Substitutions in a minibinder against a START-like domain protein

The target is a START-like domain-containing protein from Bacteroidota, and the sequence used here may be a single domain of it. The site is largely helical, with neighboring strands and loops, and mixes acidic side chains with leucines and tryptophans.

Target sequence: MKKTILKIEYQLKTASINVLWNSISTPLGLAEWFADGVTVNDNEYTFCWEKNEQTAFLIHTKPNVSVRFQWEEDVDTDYYFEFKIVALQVTGEMALIITDFAEKGEKDDLTLLWNNQIETLRRKTGI

Starting binder, 64 residues: MISRQKFRELVREAKKLNEDELEEVLEKLEKEFEAAKDDPEQRAVIMLEIQIFARALRKKKEAQ

A model of the two together, with the target as the first chain:
Amino acid sequence: MKKTILKIEYQLKTASINVLWNSISTPLGLAEWFADGVTVNDNEYTFCWEKNEQTAFLIHTKPNVSVRFQWEEDVDTDYYFEFKIVALQVTGEMALIITDFAEKGEKDDLTLLWNNQIETLRRKTGI
Amino acid sequence: MISRQKFRELVREAKKLNEDELEEVLEKLEKEFEAAKDDPEQRAVIMLEIQIFARALRKKKEAQ
């Protein structure tokens, strides 16, 4: 099944890149907004929700910049999801860029999910 | 929180419902949202559910 790229930019009010980086790059940080629990074995991240688990592999990370994951179901494809921190040139505020891959007709639905998850991030971290 | 798997299940469920059924589900969810006013985690989940079913309702009405 072919997926198409989805990119969403969220402007965040954060006093420290360290807070945002920890939120997207650590098991405890991800467990505040992305999943109910996160366990890590090497590059294998197991994300837990009440009755669900889903595994992703850490593909690439650049400290204080980006973290890229590939869902286990997408192994042997070019599909991934990624969190990237950028400084906005005009305002100097921080932004979080989400990259994901969506099946046909799924982009609007996935955007609703990401919006909800980012609102949780904002609530939990005050940004 | 809601998983991607559960989210996809809710989207599929919403696509199966007709306009009257979607309106009924939305009325129920809106009441649950009001009842959860002191529980921000629960309100976030219900709001996502509302958005899923409301989008499905809009699509049903646009198809006419």
């Amino acid at each position: 099944m072919k997926k198409t790229i989805l990119k969403i930019e969220y402007q965040l009010k954060t006093a420290s890149i360290n807070v945002l980086w920890n939120s997207i790059s650590t098991p405890l940080g991800l467990a505040e907004w992305f999943a109910d629990g996160v366990t890590v074995n090497d590059n294998e991240y197991t994300f837990c929700w009440e009755k669900n688990e889903q595994t992703a592999f850490l593909i690439h990370t650049k400290p204080n910049v980006s973290v890229r994951f590939q869902w286990e179901e997408d192994v042997d494809t070019d599909y991934y999801f990624e969190f990237k921190i950028v400084a906005l040139q005009v305002t100097g505020e921080m932004a979080l860029i989400i990259t994901d891959f969506a099946e046909k007709g799924e982009k609007d639905d996935l955007t609703l999910l990401w919006n909800n998850q980012i609102e949780t991030l904002r609530r939990k971290t005050g940004i | 929180m809601i998983s991607r798997q559960k989210f996809r299940e809710l989207v599929r469920e919403a696509k199966k419902l007709n306009e009257d059924e979607l309106e009924e589900v939305l009325e129920k969810l809106e009441k649950e949202f009001e009842a959860a006013k002191d529980d921000p985690e629960q309100r976030a989940v219900i709001m996502l559910e509302i958005q899923i079913f409301a989008r499905a309702l809009r699509k049903k009405k646009e198809a006419q």

Every structure and binding outcome below comes from computation, with no experimental measurement behind it.

In the starting model, the binder's N-terminal loop lies against target Trp33 to Asp36, Trp49 and Asn52. Binder helix 1 reaches target Trp71 and Asp100, and helices 1 and 3 share the helical target surface from Glu106 to Lys124. Each mutant is made from and compared with the template, meaning the best design so far. Substitutions are always in the binder.

1. Gln5 to Lys is expected to leave affinity for the target about where it is. Gln5, in helix 1, rests against target Asn52 and hydrogen bonds to it, whereas the lysine only grazes target Asn52 and Gln54. That hydrogen bond appears to contribute little. The starting design remains the template.

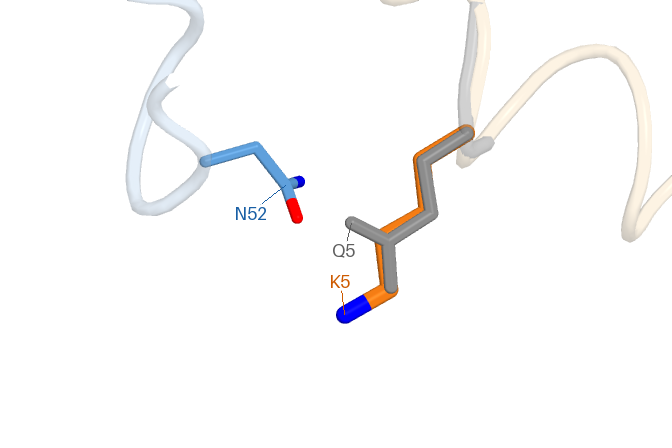
Gln5 to Lys beside target Asn52, with the old side chain in gray, the new one in orange and the target in blue. Here and below, any dashes link polar atoms that lie close in one sampled model; the text follows the consensus of the predictions, so the two can differ.

2. This mutant combines Gln5 to His, Ala44 to Asn, Leu48 to Tyr and Gln51 to Trp, and is predicted to be strongly destabilizing for binding. In the template's helix 3, Ala44 makes a backbone hydrogen bond with target Asn116, Leu48 sits against target Leu112, Leu113 and Asn116, and Gln51 touches target Leu112. The mutant cannot be placed reliably, so its contacts are unknown. Larger side chains may crowd this close-fitting face, but no single substitution can be blamed. None is kept.

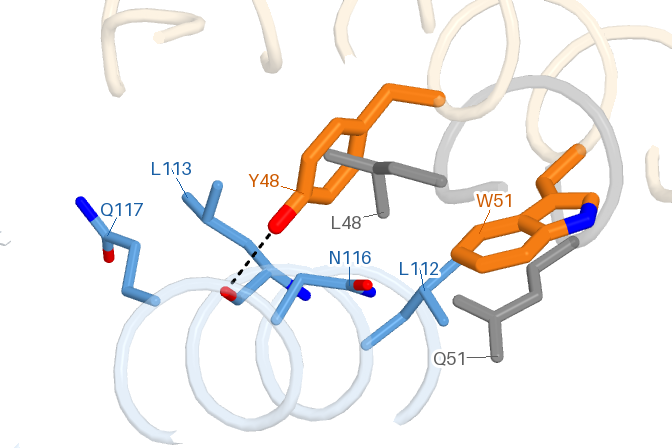
Leu48 to Tyr and Gln51 to Trp, with target Leu112, Leu113, Asn116 and Gln117.

3. Phe7 to Trp, in helix 1, greatly strengthens predicted binding. The phenylalanine lies against target Asp109 and Leu113. Tryptophan keeps those contacts, reaches target Leu110 and hydrogen bonds to the backbone of target Asp109. Its indole offers a broader nonpolar face and an NH donor, which plausibly explains the gain in this background. Elsewhere, binder Arg12 gains salt bridges with target Glu103 and Glu106, and binder Arg55 settles against target Asp109. Binder Arg8 loses both a salt bridge with target Glu73 and an unfavorable approach to target Lys3. This mutant becomes the template.

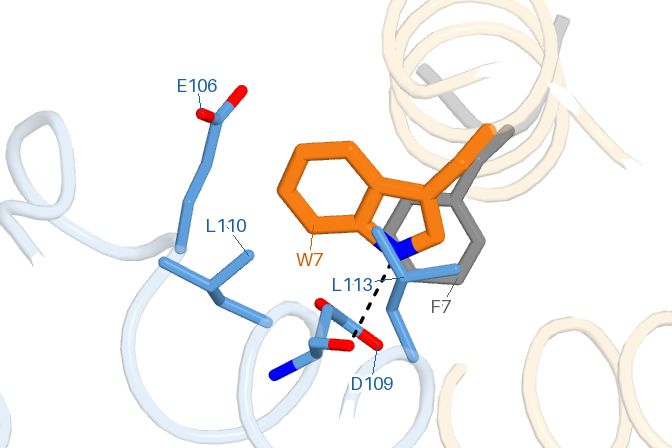
Phe7 to Trp, with target Glu106, Asp109, Leu110 and Leu113.

4. With Ile2 to Phe, the binder is predicted to bind the target less well. Ile2, in the N-terminal loop, only brushes target Trp49 and Leu113, and the phenylalanine makes similarly faint contact with these and with target Gln117. The contacts do not explain the loss. The template keeps Ile2.

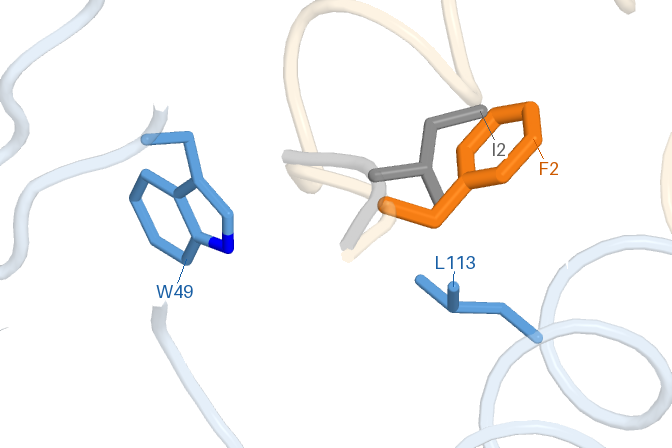
Ile2 to Phe, near target Trp49 and Leu113.

5. Arg4 to Val, Gln5 to Ser, Trp7 to Leu and Leu48 to Thr together make a far looser predicted binder than the template. Binder Arg4 normally lies against target Trp71, forms a salt bridge with target Asp100 and has a backbone hydrogen bond with target Gln54. No dependable model of the mutant complex emerges. Valine removes the charge, leucine removes the indole and threonine shortens a nonpolar contact, so several supports may fail at once. The template is unchanged.

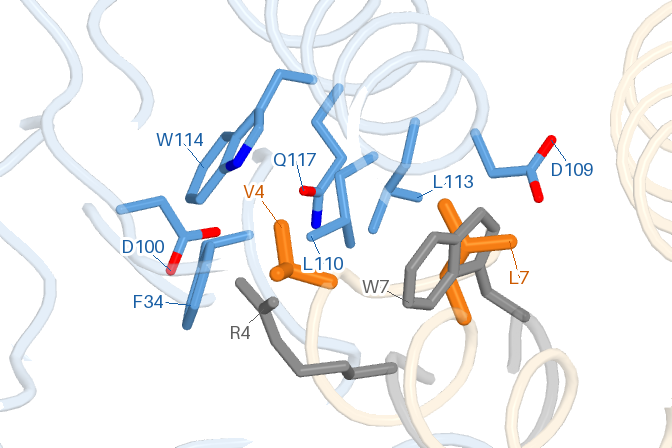
Arg4 to Val and Trp7 to Leu, with target residues including Asp100, Asp109, Leu110 and Leu113.

6. Gln5 to Lys, Glu41 to Asp, Ala44 to Ser and Arg55 to Leu are together expected to raise affinity. Lys5 makes a backbone hydrogen bond with target Gln54, which the glutamine only skims. In helix 3, Asp41 preserves the salt bridges with target Arg123 and Lys124, and Ser44 adds a side-chain hydrogen bond to the existing backbone one with target Asn116. Leu55 gives up the arginine's salt bridges with target Asp108 and Asp109, but still rests on both and also reaches target Leu112. Binder Lys59 now pairs with target Asp108. The added nonpolar contact and hydrogen bonding may outweigh the lost ion pairs, though the credit cannot be divided. All four substitutions enter the template.

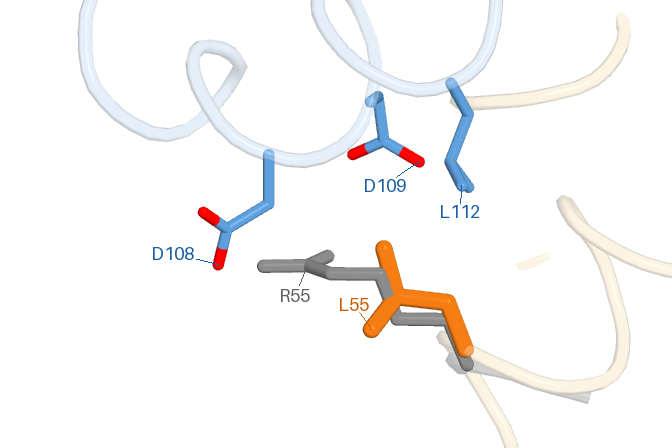
Arg55 to Leu, with target Asp108, Asp109 and Leu112.

7. This mutant carries Trp7 to Phe, Leu10 to Val, Arg12 to Lys and Lys37 to Glu, and is predicted to be neutral for binding. Phe7 loses the hydrogen bond to the target backbone but still covers target Asp109, Leu110 and Leu113. Binder positions 8 and 12 lose their salt bridges with target Glu106, while positions 10 and 37 have no lasting target contact before or after. Binder Met1 gains contact with target Glu32, and binder Arg4 with target Leu113. Given mutant 3, a loss might be expected. Tryptophan's advantage may depend on the background, or the other changes may compensate. The template keeps Trp7 and takes none of these substitutions.

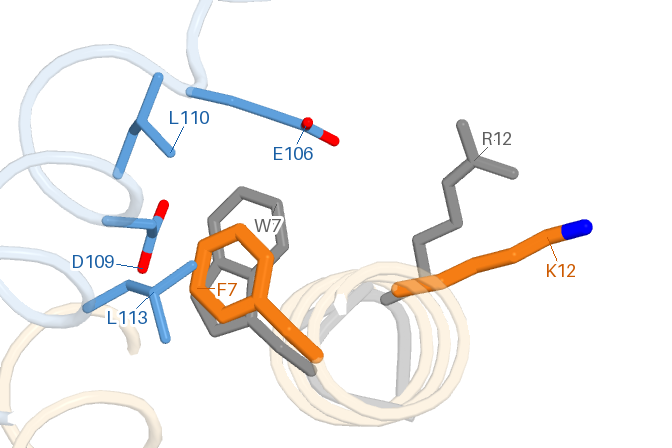
Trp7 to Phe and Arg12 to Lys, with target Glu106, Asp109, Leu110 and Leu113.

8. Ile2 to Leu, Ser3 to Thr, Leu48 to Glu and Leu55 to Tyr greatly weaken predicted binding. In the template, Ile2 and Ser3 engage target Trp49, and both helix 3 leucines touch target Leu112. The mutant has no trustworthy placement. A carboxylate facing the target's leucines is a plausible cause, since burying charge is costly, but the bulky tyrosine or the loop changes could also contribute. The template stands.

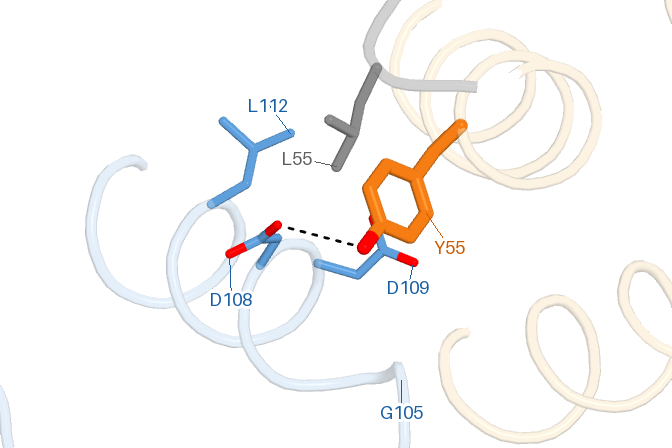
Leu55 to Tyr, with target Gly105, Asp108, Asp109 and Leu112.

9. With Arg8 to Lys, the binder is predicted to bind about as well as before. The salt bridge from this helix 1 position moves from target Glu106 to Glu103. This acidic patch seems able to offer a partner to either positive side chain. Arg8 stays.

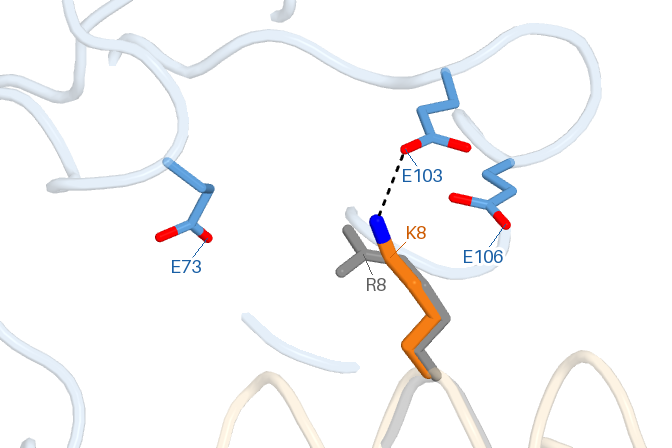
Arg8 to Lys, with target Glu73, Glu103 and Glu106.

10. Gln42 to Arg makes predicted binding neither tighter nor looser. Although position 42 is in helix 3, neither side chain holds a contact with the target, so the new charge has no evident partner there. The substitution is not kept.

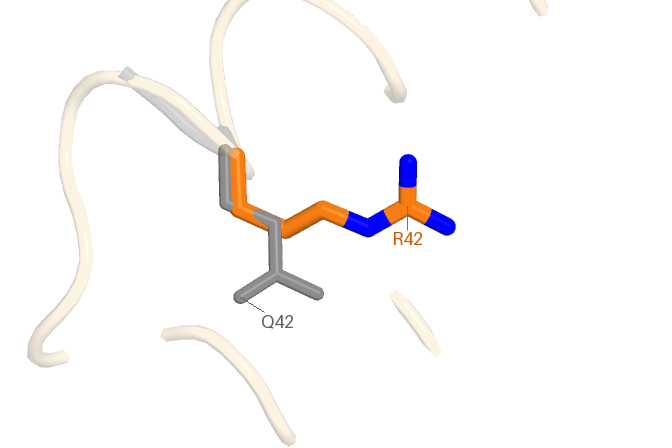
Gln42 to Arg, with no target residue near enough to draw.

11. Leu26 to Ile is expected to leave affinity intact. This conservative exchange lies in helix 2, and neither residue engages the target. The template keeps Leu26.

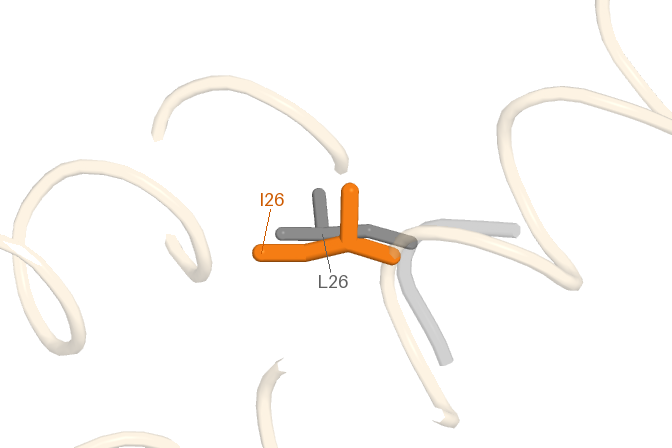
Leu26 to Ile, with no target residue within drawing range.

12. This mutant combines Arg4 to Gly, Arg8 to Trp, Arg12 to Asp and Pro40 to Ala, and is computed to be strongly destabilizing for binding. The binder sits differently on the target. Gly4 and Asp12 make no persistent contact, and the arginines' salt bridges with target Asp100 and Glu106 are gone. Trp8 lies against target Leu112 with a backbone hydrogen bond to target Asp109, and position 40 moves from target Arg123 to the edge of target Glu73. Stripping positive charge from helix 1 probably spoils its match to this acidic surface, although no substitution is isolated here. None is carried forward.

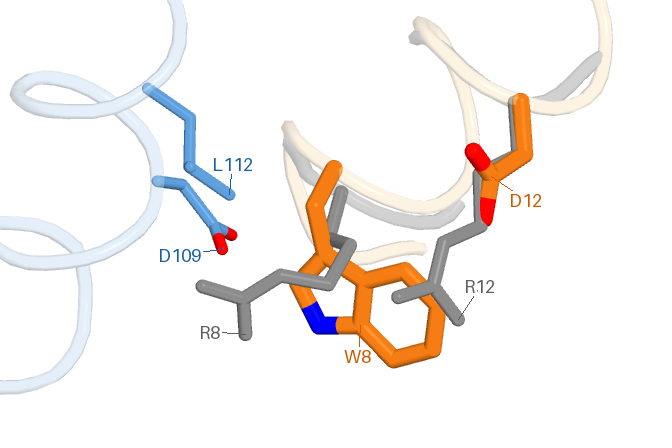
Arg8 to Trp and Arg12 to Asp near target Asp109 and Leu112, with the template laid onto the mutant's pose.

13. Leu10 to Thr, in helix 1, leaves predicted binding much as it is. Neither residue has a stable target contact, which may be why a smaller, more polar side chain is tolerated. The template is unchanged.

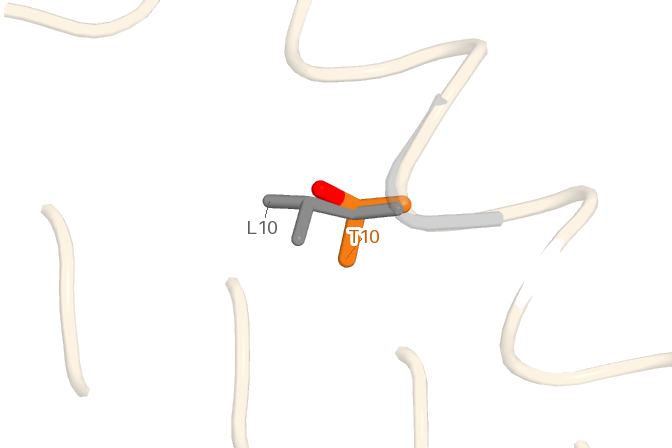
Leu10 to Thr, with no target residue close enough to show.

14. With Pro40 to Ala, modelled binding stays about the same. Both residues rest against target Arg123 from the start of helix 3, so the proline ring seems dispensable. This also points to the arginine substitutions as the likelier source of the loss in mutant 12. Pro40 stays.

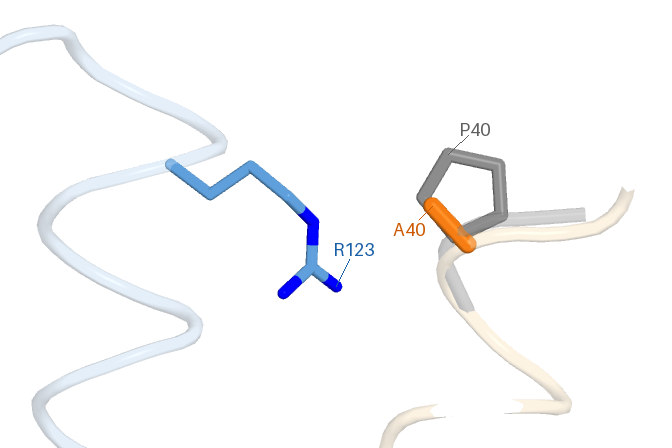
Pro40 to Ala, beside target Arg123.

15. Gln51 to Asp gives a binder predicted to be neither tighter nor looser than the template. The aspartate still touches target Leu112 from helix 3. Binder Arg4 and Lys5 lose their backbone hydrogen bonds with target Gln54, apparently at little net cost. The template keeps Gln51.

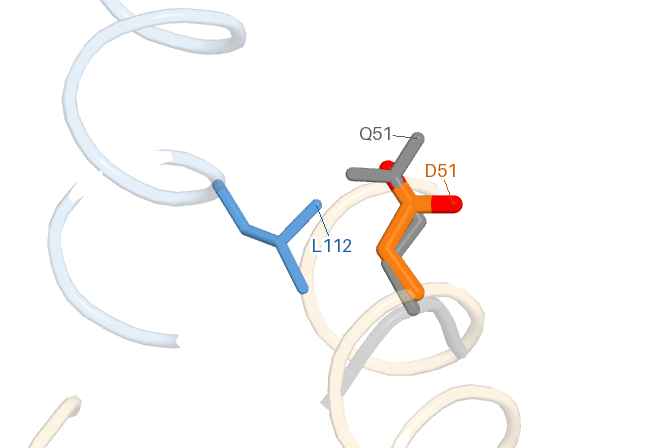
Gln51 to Asp, beside target Leu112.

16. Glu13 to Leu is expected to leave affinity essentially unchanged. This helix 1 position makes no sustained target contact with either side chain, so its charge seems to matter little to the interface. The substitution is not kept.

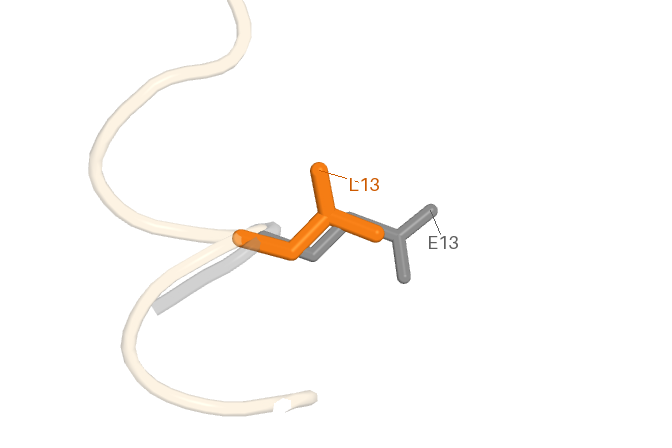
Glu13 to Leu, with no target residue near enough to appear.

17. This mutant carries Arg4 to Met, Leu48 to Thr, Ile52 to Trp and Lys59 to Tyr, and is predicted to be strongly destabilizing for binding. Its position on the target is too uncertain to assign contacts. Methionine and tyrosine cannot replace the salt bridges with target Asp100 and Asp108, respectively. Threonine offers less nonpolar surface to target Leu112 and Leu113, and tryptophan adds bulk where binder Ile52 only just reaches target Leu112. Any of these could contribute, and the template stands.

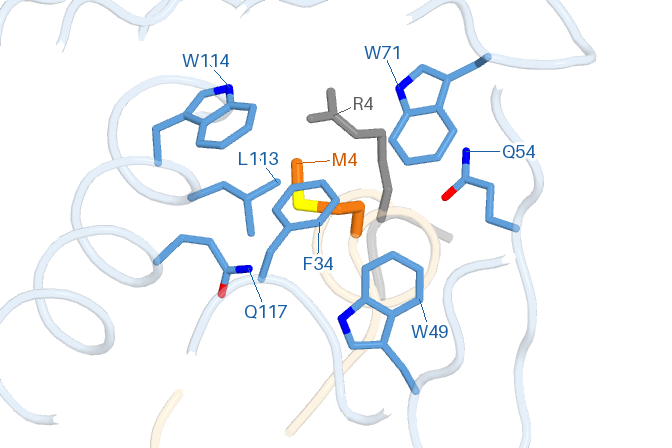
Arg4 to Met, with target residues including Trp49, Gln54, Trp71 and Leu113.

The best design overall is mutant 6, which differs from the start by Gln5 to Lys, Phe7 to Trp, Glu41 to Asp, Ala44 to Ser and Arg55 to Leu. It is predicted to bind far better than the starting design, and its interface is modelled with confidence.

Final sequence: MISRKKWRELVREAKKLNEDELEEVLEKLEKEFEAAKDDPDQRSVIMLEIQIFALALRKKKEAQ

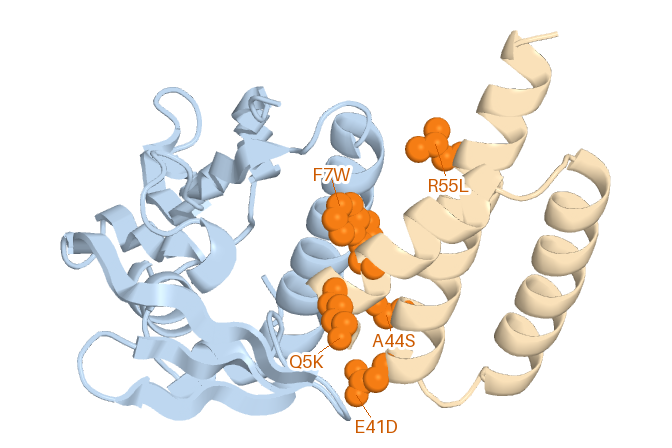
The final complex, with the target in pale blue, the binder in pale orange and the side chains that differ from the start as orange spheres.

For this target, the predictions favor a nonpolar center bordered by complementary charges. At the center, binder position 7 suits an aromatic side chain against target Asp109, Leu110 and Leu113. Tryptophan gives the only gain traced to a single substitution, although phenylalanine is tolerated in one later combination. Binder Leu48 covers target Leu112 and Leu113. Leu55 and a small hydrogen-bonding Ser44 are favored as part of a group with Lys5 and Asp41.

Around that center, the favored binder places Arg4 against target Trp71 and Asp100, positive side chains at 8, 12 and 59 near target Glu106 and Asp108, and an acidic residue at 41 opposite target Arg123 and Lys124. Its N-terminal loop follows target Trp33 to Asp36 and Trp49, with isoleucine preferred to phenylalanine at binder position 2.

The predictions argue against removing the helix 1 arginines together. Every mutant that replaces binder Arg4 or Leu48 fares far worse, always alongside other substitutions, so both are prudent to keep even though neither is tested alone. The single substitutions at binder positions 10, 13, 26 and 42, away from the contacts, bring no predicted gain.